Engineer: The starting design is an 86-residue minibinder against a DUF2017 family protein from Microbacterium.

Target: MSAAAVEITLVTLEGVRLDEVVDEYTTLLSSADANDEALDRLAPNPYPDDEHASRDFAEATRDDLLERRLADADVVRRALAPFQSFRASMTDDDMLRSHTLEVPRGAVDAWLRTLNAIRLVLATRLGIIEDDDHDPEDPRFGIYDWIGYRLELLIDAEMGD

Starting binder: SRAEELREKVQDFLRSLARRYKAYKEARDADPGDPRIDIKMDALLGILGKALSALEAVARGGDLDEAEIVLARLEKMADEVENDDD

Co-folded model of the target and the binder:
Amino acid sequence: MSAAAVEITLVTLEGVRLDEVVDEYTTLLSSADANDEALDRLAPNPYPDDEHASRDFAEATRDDLLERRLADADVVRRALAPFQSFRASMTDDDMLRSHTLEVPRGAVDAWLRTLNAIRLVLATRLGIIEDDDHDPEDPRFGIYDWIGYRLELLIDAEMGD
Amino acid sequence: SRAEELREKVQDFLRSLARRYKAYKEARDADPGDPRIDIKMDALLGILGKALSALEAVARGGDLDEAEIVLARLEKMADEVENDDD
Repeated sequence: MSAAAVEITLVTLEGVRLDEVVDEYTTLLSSADANDEALDRLAPNPYPDDEHASRDFAEATRDDLLERRLADADVVRRALAPFQSFRASMTDDDMLRSHTLEVPRGAVDAWLRTLNAIRLVLATRLGIIEDDDHDPEDPRFGIYDWIGYRLELLIDAEMGD
Repeated sequence: SRAEELREKVQDFLRSLARRYKAYKEARDADPGDPRIDIKMDALLGILGKALSALEAVARGGDLDEAEIVLARLEKMADEVENDDD
């Protein structure tokens, strides 16, 4: 039987960090800095062989893409609201306690788009050109790899219903 | 049993990671402009996620030799986070 929601499980400190990361992402989007390389890489490019068409398309679609990405991120932020009380204070007993979030199937795409966009922002800032072209033991990539792991779990949960 | 002992070792490691993460989070909250603290927190988060996966694998009757190798690797990575002075 197919469930109306997909379940994802996080420990408290993971949920707190994910909420912080999504919050930082929405702050980046709202700043709308046209010169930010990470924001440029989030834009789809149907004209990869034509620089003028690529730029014209990006300029024509920028505000709509921003609005849609903010809406997607808001879906994710609302699902993470229970973790916000822990951002100010976590006891030792809280930190590894498991939480299960129910993500409605209609919301799964918003989650996937948001987490993928965050990974691309992180990749840009860390200088990762290809997904597998970095040292997985280098601590600077920990956040990038963790987001990727969370994405894999969400995809598996969606497929394994 | 070997599986119970390994599960307990992973749980102890997880608690150690969590306490270190909390300490760095408190330091970050007191001085939010230091990117080295952010890097350490994010590194510990990555290690913690892998340790949670290993704990689940042991609980499900997974390969204990593989889980011990993974735990040893994660412990080494966690030590390197603490000892990174650069």

How does it sit?

Analyst: Every structure and binding effect here is computed, not measured. The binder's first helix lies against target Leu13, Met95 and Leu96, with Lys22 forming a salt bridge to target Asp92. Its second helix crosses target Glu14, Arg17, Ile143 and Trp146, and its third reaches target Glu137.

Engineer: What does the first change, Ser53Arg, do?

Analyst: Computed binding goes up. On the binder's second helix, serine only grazes target Tyr149, whereas arginine packs against it, probably because the longer chain reaches the ring. This becomes the best design so far.

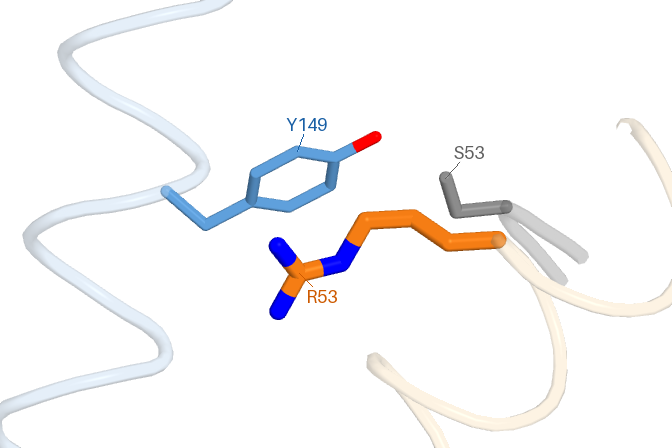
Ser53Arg beside target Tyr149, with the old side chain gray, the new one orange and target residues blue. Only one of the repeated predictions is pictured each time, with dashes for its possible hydrogen bonds; a bond that most other predictions lack is treated as absent in the text.

Engineer: And Asp42Ile, on that same helix?

Analyst: Computed binding goes down sharply. Aspartate forms a salt bridge with target Arg17 and packs against target Ile143. Isoleucine keeps the packing but offers the arginine no polar partner, so we retain aspartate.

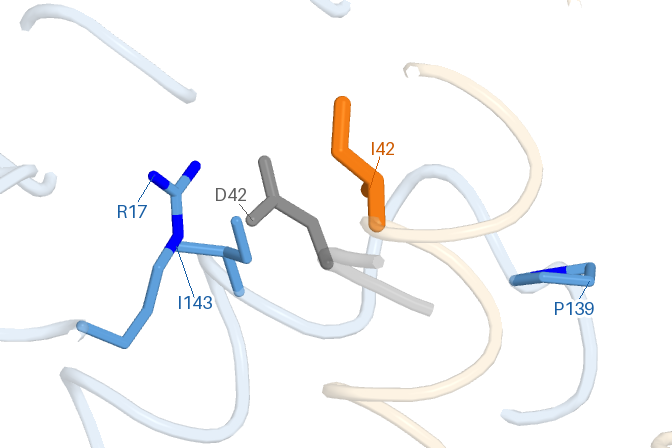
Asp42Ile with target Arg17, Pro139 and Ile143.

Engineer: What about the smaller Asp42Ala?

Analyst: Again computed binding goes a long way down, and the change is dropped. Alanine also touches target Ile143 and loses the bridge to target Arg17. Since both nonpolar replacements fare alike, the missing polar interaction is a likelier cause than size.

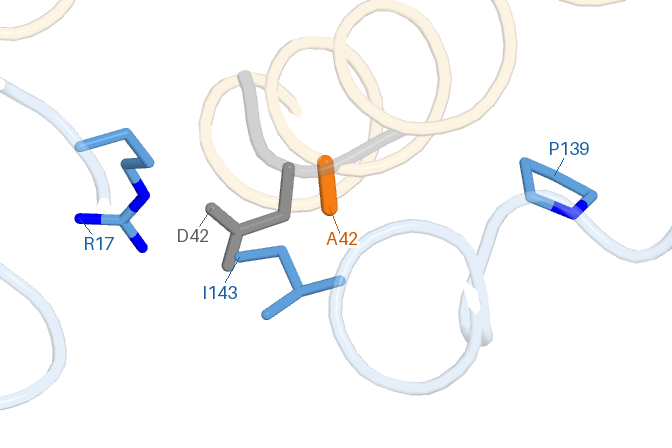
Asp42Ala with target Arg17, Pro139 and Ile143.

Engineer: How does Arg53Tyr compare?

Analyst: It takes computed binding down, so arginine stays. Tyrosine still packs against target Tyr149, but the binder loses contacts elsewhere, with target Arg87, Met95 and Pro139. A flexible chain may fit here more easily than a rigid ring.

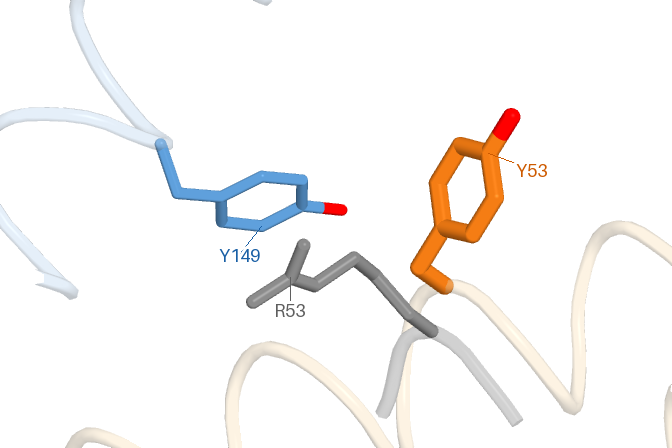
Arg53Tyr beside target Tyr149.

Engineer: The next round combines Lys25Gln+Ala43Glu+Leu45Ile+Arg53Gln. What happens?

Analyst: Computed binding goes up, making this the best design so far. On the second helix, Glu43 keeps alanine's contact with target Pro139 and adds target Arg140. Ile45 adds target Ile143 to leucine's contacts, and Gln53 still meets target Tyr149. On the first helix, Gln25 loses lysine's hydrogen bond to the backbone of target Arg87, while binder Asp29 gains a salt bridge to that arginine. Broader packing may help, but no single change can take the credit.

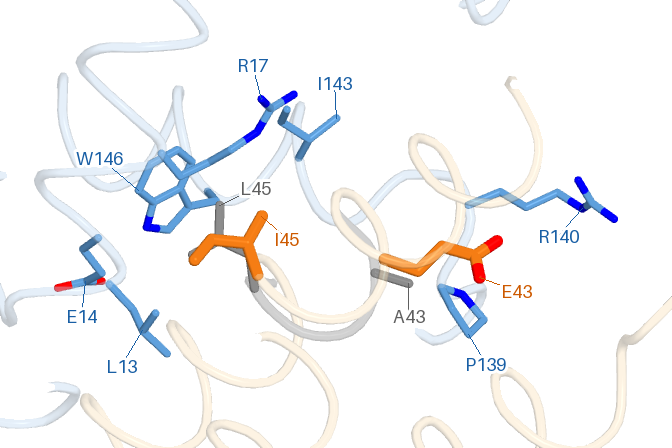
Leu45Ile+Ala43Glu with target Leu13, Glu14, Arg17, Pro139, Arg140, Ile143 and Trp146.

Engineer: What comes of Gln25Lys+Asp42Asn+Glu43Gly+Arg60Lys?

Analyst: Computed binding holds about level, so none is kept. Asn42 replaces the salt bridge to target Arg17 with a hydrogen bond, and its backbone bonds to that of target Ile143. Lys25 regains its bond to target Arg87, Gly43 gives up most of glutamate's packing, and position 60 stays clear of the target. A neutral polar group may suffice at 42, although the other changes could mask a cost.

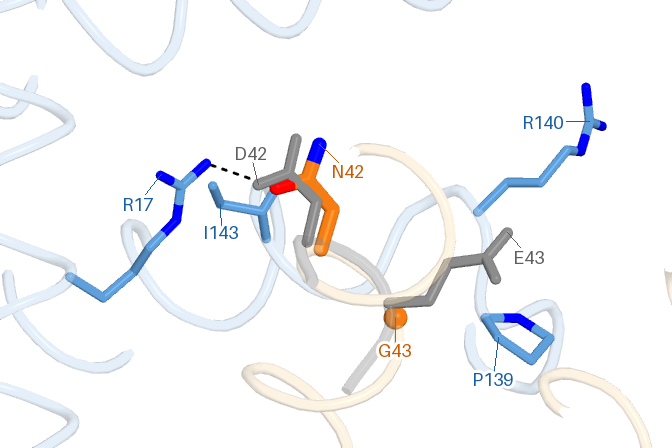
Asp42Asn+Glu43Gly with target Arg17, Pro139, Arg140 and Ile143.

Engineer: And Ala18Met, on the first helix?

Analyst: Down goes computed binding, and alanine stays. Methionine meets the same target residues, Met95 and Leu96, while binder Ile45 loses touch with target Glu14. Perhaps the extra bulk nudges the binder out of position.

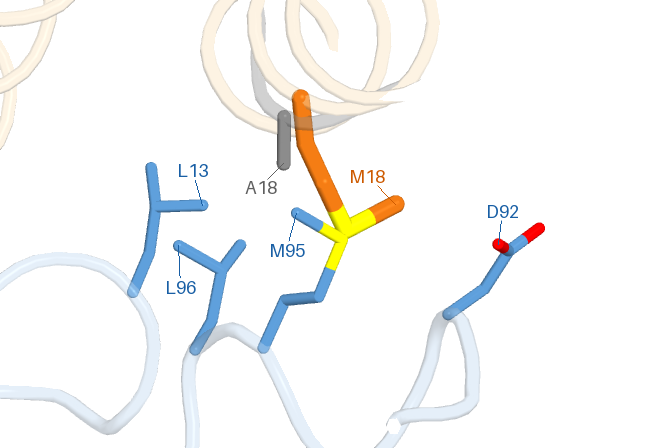
Ala18Met with target Leu13, Asp92, Met95 and Leu96.

Engineer: How does Arg15Met+Arg28Glu+Asp29Tyr+Leu52Ala fare?

Analyst: Computed binding goes down, and the set is discarded. Met15 gains packing against target Leu96, but Glu28 puts a like charge beside target Glu20, where arginine had a salt bridge. Tyr29 exchanges the bridge to target Arg87 for contact with target Ala88. Ala52 no longer reaches target Val11 or Glu14. Any of these losses could contribute.

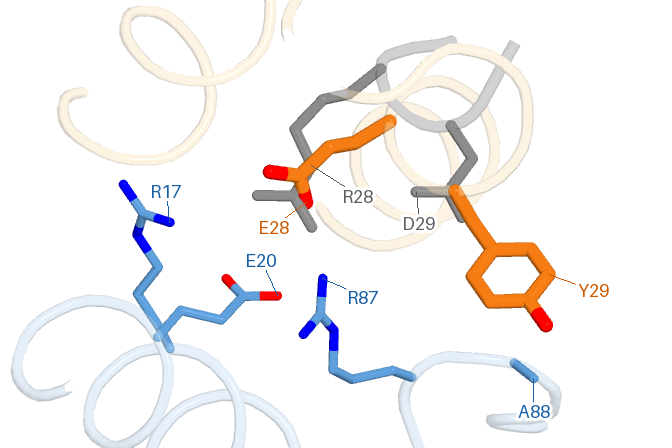
Arg28Glu+Asp29Tyr with target Arg17, Glu20, Arg87 and Ala88.

Engineer: What about Leu17Ala in the binder?

Analyst: Computed binding is essentially unchanged, so leucine remains. Neither side chain at this first-helix position has a lasting contact with the target.

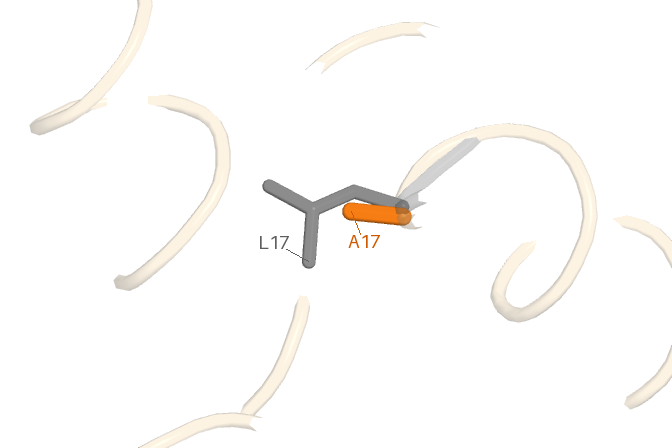
Leu17Ala, with no target residue near enough to draw.

Engineer: Next is Gln11Ser+Gly46Pro+Lys50Glu+Arg73Ile.

Analyst: Computed binding goes down steeply, and the set is rejected. No reliable bound arrangement emerges, so the new contacts are unknown. Beforehand, Gln11 is off the interface, Gly46 lies close to target Gly142 and Trp146, and Lys50 and Arg73 bridge to target Asp145 and Glu137 respectively. Proline could distort the second helix and Glu50 could repel the aspartate, but neither effect is isolated.

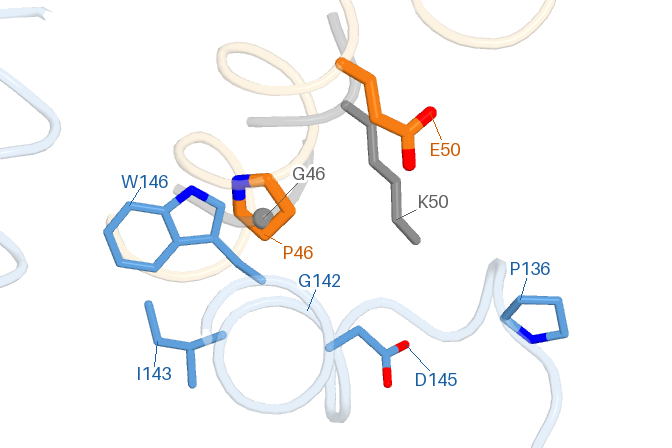
Gly46Pro+Lys50Glu with target Pro136, Gly142, Ile143, Asp145 and Trp146.

Engineer: What does Val10Ile do?

Analyst: It leaves computed binding about where it was. With or without the extra carbon, this first-helix residue makes no persistent target contact. Valine stays.

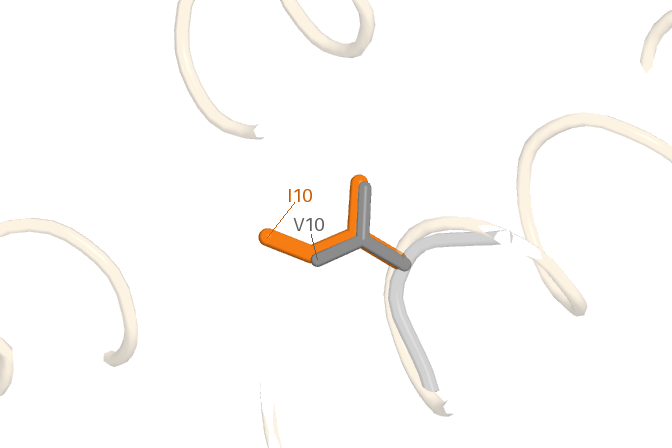
Val10Ile, with no target residue within drawing range.

Engineer: And Gln53Arg?

Analyst: There is no real shift in computed binding, so we keep glutamine. Both pack against target Tyr149, suggesting that reach and flexibility matter more here than positive charge.

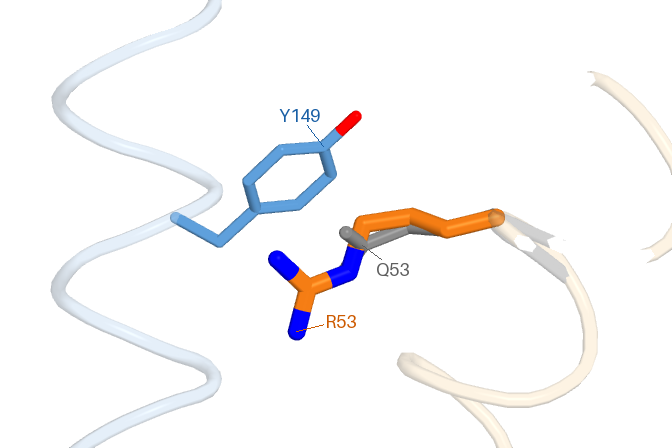
Gln53Arg beside target Tyr149.

Engineer: How about Ala18Val+Leu48Phe+Gln53Pro+Asp84Gln?

Analyst: With these, computed binding goes down, and none carries forward. Val18 adds contact with target Asp92. On the second helix, Phe48 spreads beyond target Glu14 to Val11, Leu13 and Leu96. Pro53 still touches target Tyr149, and loop position 84 remains out of contact. Proline may strain the helix, or the larger residues may crowd the interface; binder Asp29 also loses its salt bridge.

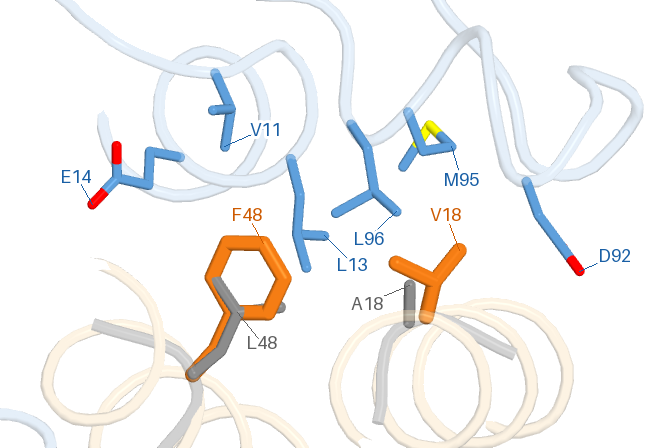
Leu48Phe+Ala18Val with target Val11, Leu13, Glu14, Asp92, Met95 and Leu96.

Engineer: What happens with Gln11Asn?

Analyst: Computed binding stays much the same. Neither amide engages the target steadily from this spot on the first helix, and glutamine is retained.

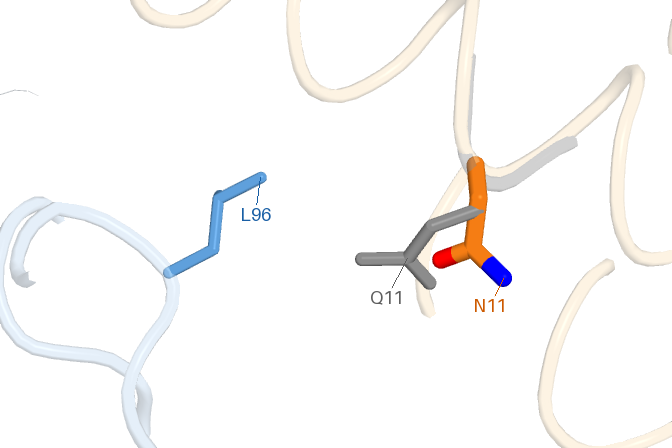
Gln11Asn with target Leu96.

Engineer: And Glu43Tyr+Leu48Phe+Lys50Arg+Glu80Asp?

Analyst: This combination sends computed binding down and is set aside. Tyr43 keeps glutamate's contacts, and Phe48 again touches more of the target. Arg50 preserves lysine's bridge to target Asp145 and hydrogen bond to the backbone of target Pro136. Asp80, on the third helix, loses only glancing contacts. Binder Ala18 parts from target Leu96, but the contacts don't clearly explain the decline.

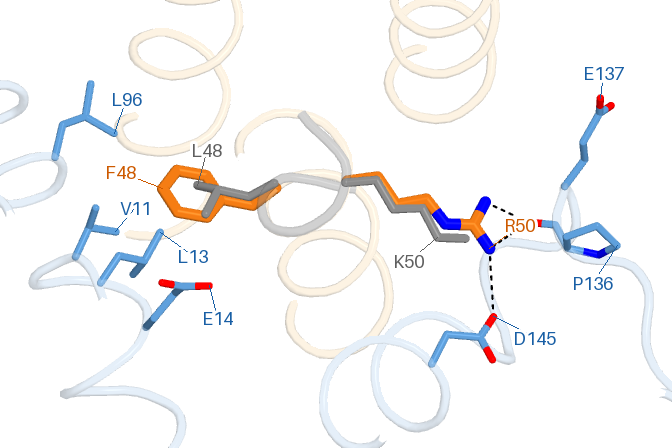
Leu48Phe+Lys50Arg with target Val11, Leu13, Glu14, Leu96, Pro136, Glu137 and Asp145.

Engineer: What of Tyr21Leu+Arg28Lys+Lys50Phe+Arg73Glu?

Analyst: Computed binding hardly moves, so the best design so far stands. Leu21 keeps target Leu13 but loses target Arg17, and Lys28 switches its salt bridge from target Glu20 to Glu24. Phe50 packs against target Asp145 without a bridge, while Glu73 faces the like charge of target Glu137. A new bridge from binder Asp38 to target Arg17 may compensate. The original bridges at 50 and 73 appear dispensable in this combination.

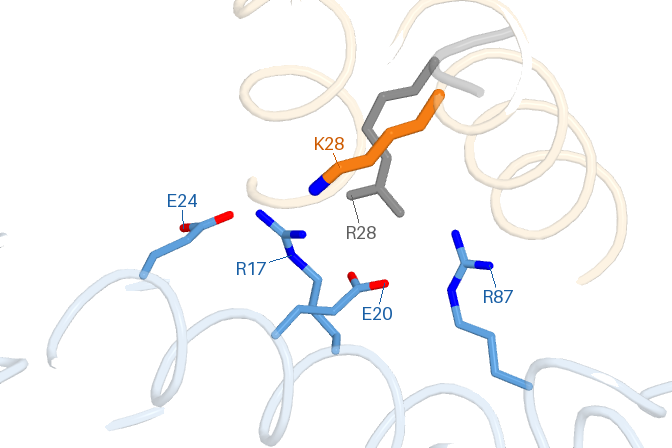
Arg28Lys with target Arg17, Glu20, Glu24 and Arg87.

Engineer: How does Glu43Asp+Ile45Asn+Arg73Lys+Asp84Glu do?

Analyst: Computed binding goes far down, and we keep none of it. The shorter Asp43 loses target Arg140. Asn45 loses target Glu14 and Ile143 and puts a polar amide against target Trp146. Lys73 keeps its salt bridge, and Glu84 merely brushes target Pro139. Losing hydrophobic packing at 45 is a plausible cause, though it isn't tested alone.

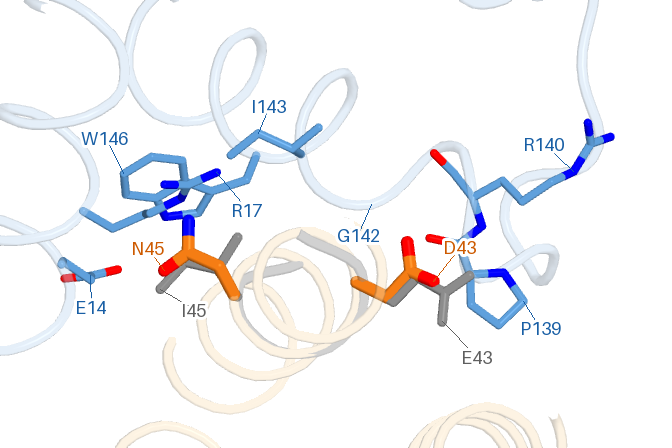
Ile45Asn+Glu43Asp with target Glu14, Arg17, Pro139, Arg140, Gly142, Ile143 and Trp146.

Engineer: And Glu43His+Gly46Ala+Gln53Ile+Glu80Asn?

Analyst: Here computed binding goes down heavily, so these are dropped. His43 loses target Arg140, Ile53 still meets target Tyr149, and Asn80 loses its faint contacts. Ala46 now packs against target Gly142, while binder Ile45 loses target Glu14 and Ile143, and binder Lys50 loses its backbone hydrogen bond. The added methyl at 46 may wedge the surfaces apart, though the other changes could share the blame.

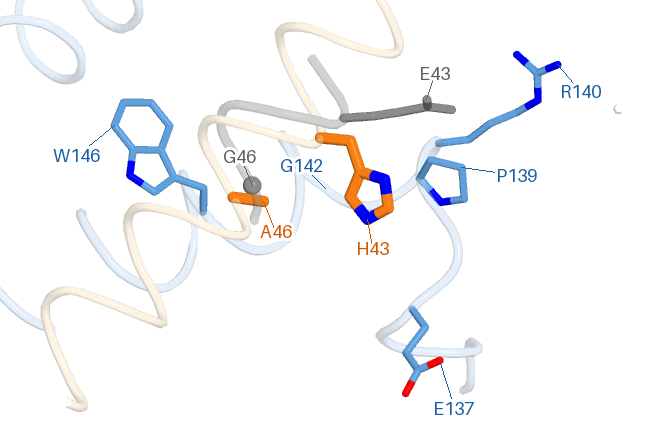
Glu43His+Gly46Ala with target Glu137, Pro139, Arg140, Gly142 and Trp146.

Engineer: Which design is best overall?

Analyst: The one carrying Lys25Gln+Ala43Glu+Leu45Ile+Ser53Gln relative to the start. Its computed binding is higher than the starting design's, and its interface is predicted with confidence.

Final binder: SRAEELREKVQDFLRSLARRYKAYQEARDADPGDPRIDIKMDELIGILGKALQALEAVARGGDLDEAEIVLARLEKMADEVENDDD

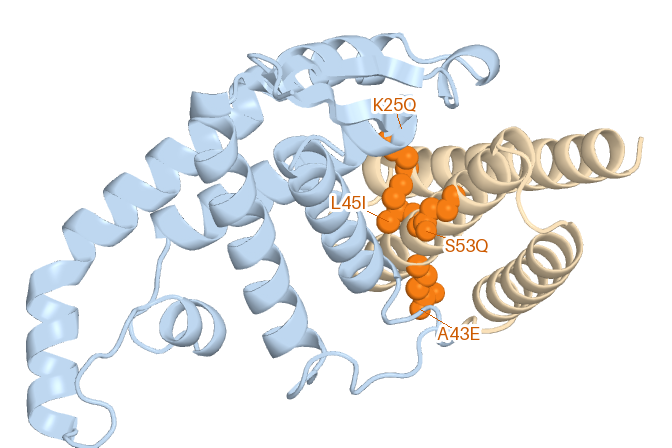
The whole final complex, with the target pale blue, the binder pale orange and side chains that differ from the start as orange spheres.

Engineer: So what does this target want from a binder?

Analyst: The predictions most clearly favor a polar partner for target Arg17 at binder position 42: aspartate, or possibly asparagine, rather than alanine or isoleucine. They favor a long, flexible arginine or glutamine at 53 against target Tyr149, and a small alanine at 18 against target Met95 and Leu96.

Combined changes give weaker evidence for hydrophobic isoleucine at 45 beside target Ile143 and Trp146, glutamate at 43 near target Arg140, glycine at 46, and leucines at 48 and 52. Salt bridges from binder Lys22, Arg28, Asp29, Lys50 and Arg73 complete the modelled interface, though several seem replaceable.

The predictions argue against tyrosine at 53 and methionine at 18. More tentatively, they disfavor proline in the second helix, phenylalanine at 48, a polar residue at 45, and glutamate at 28 or 50 facing the target's acidic side chains.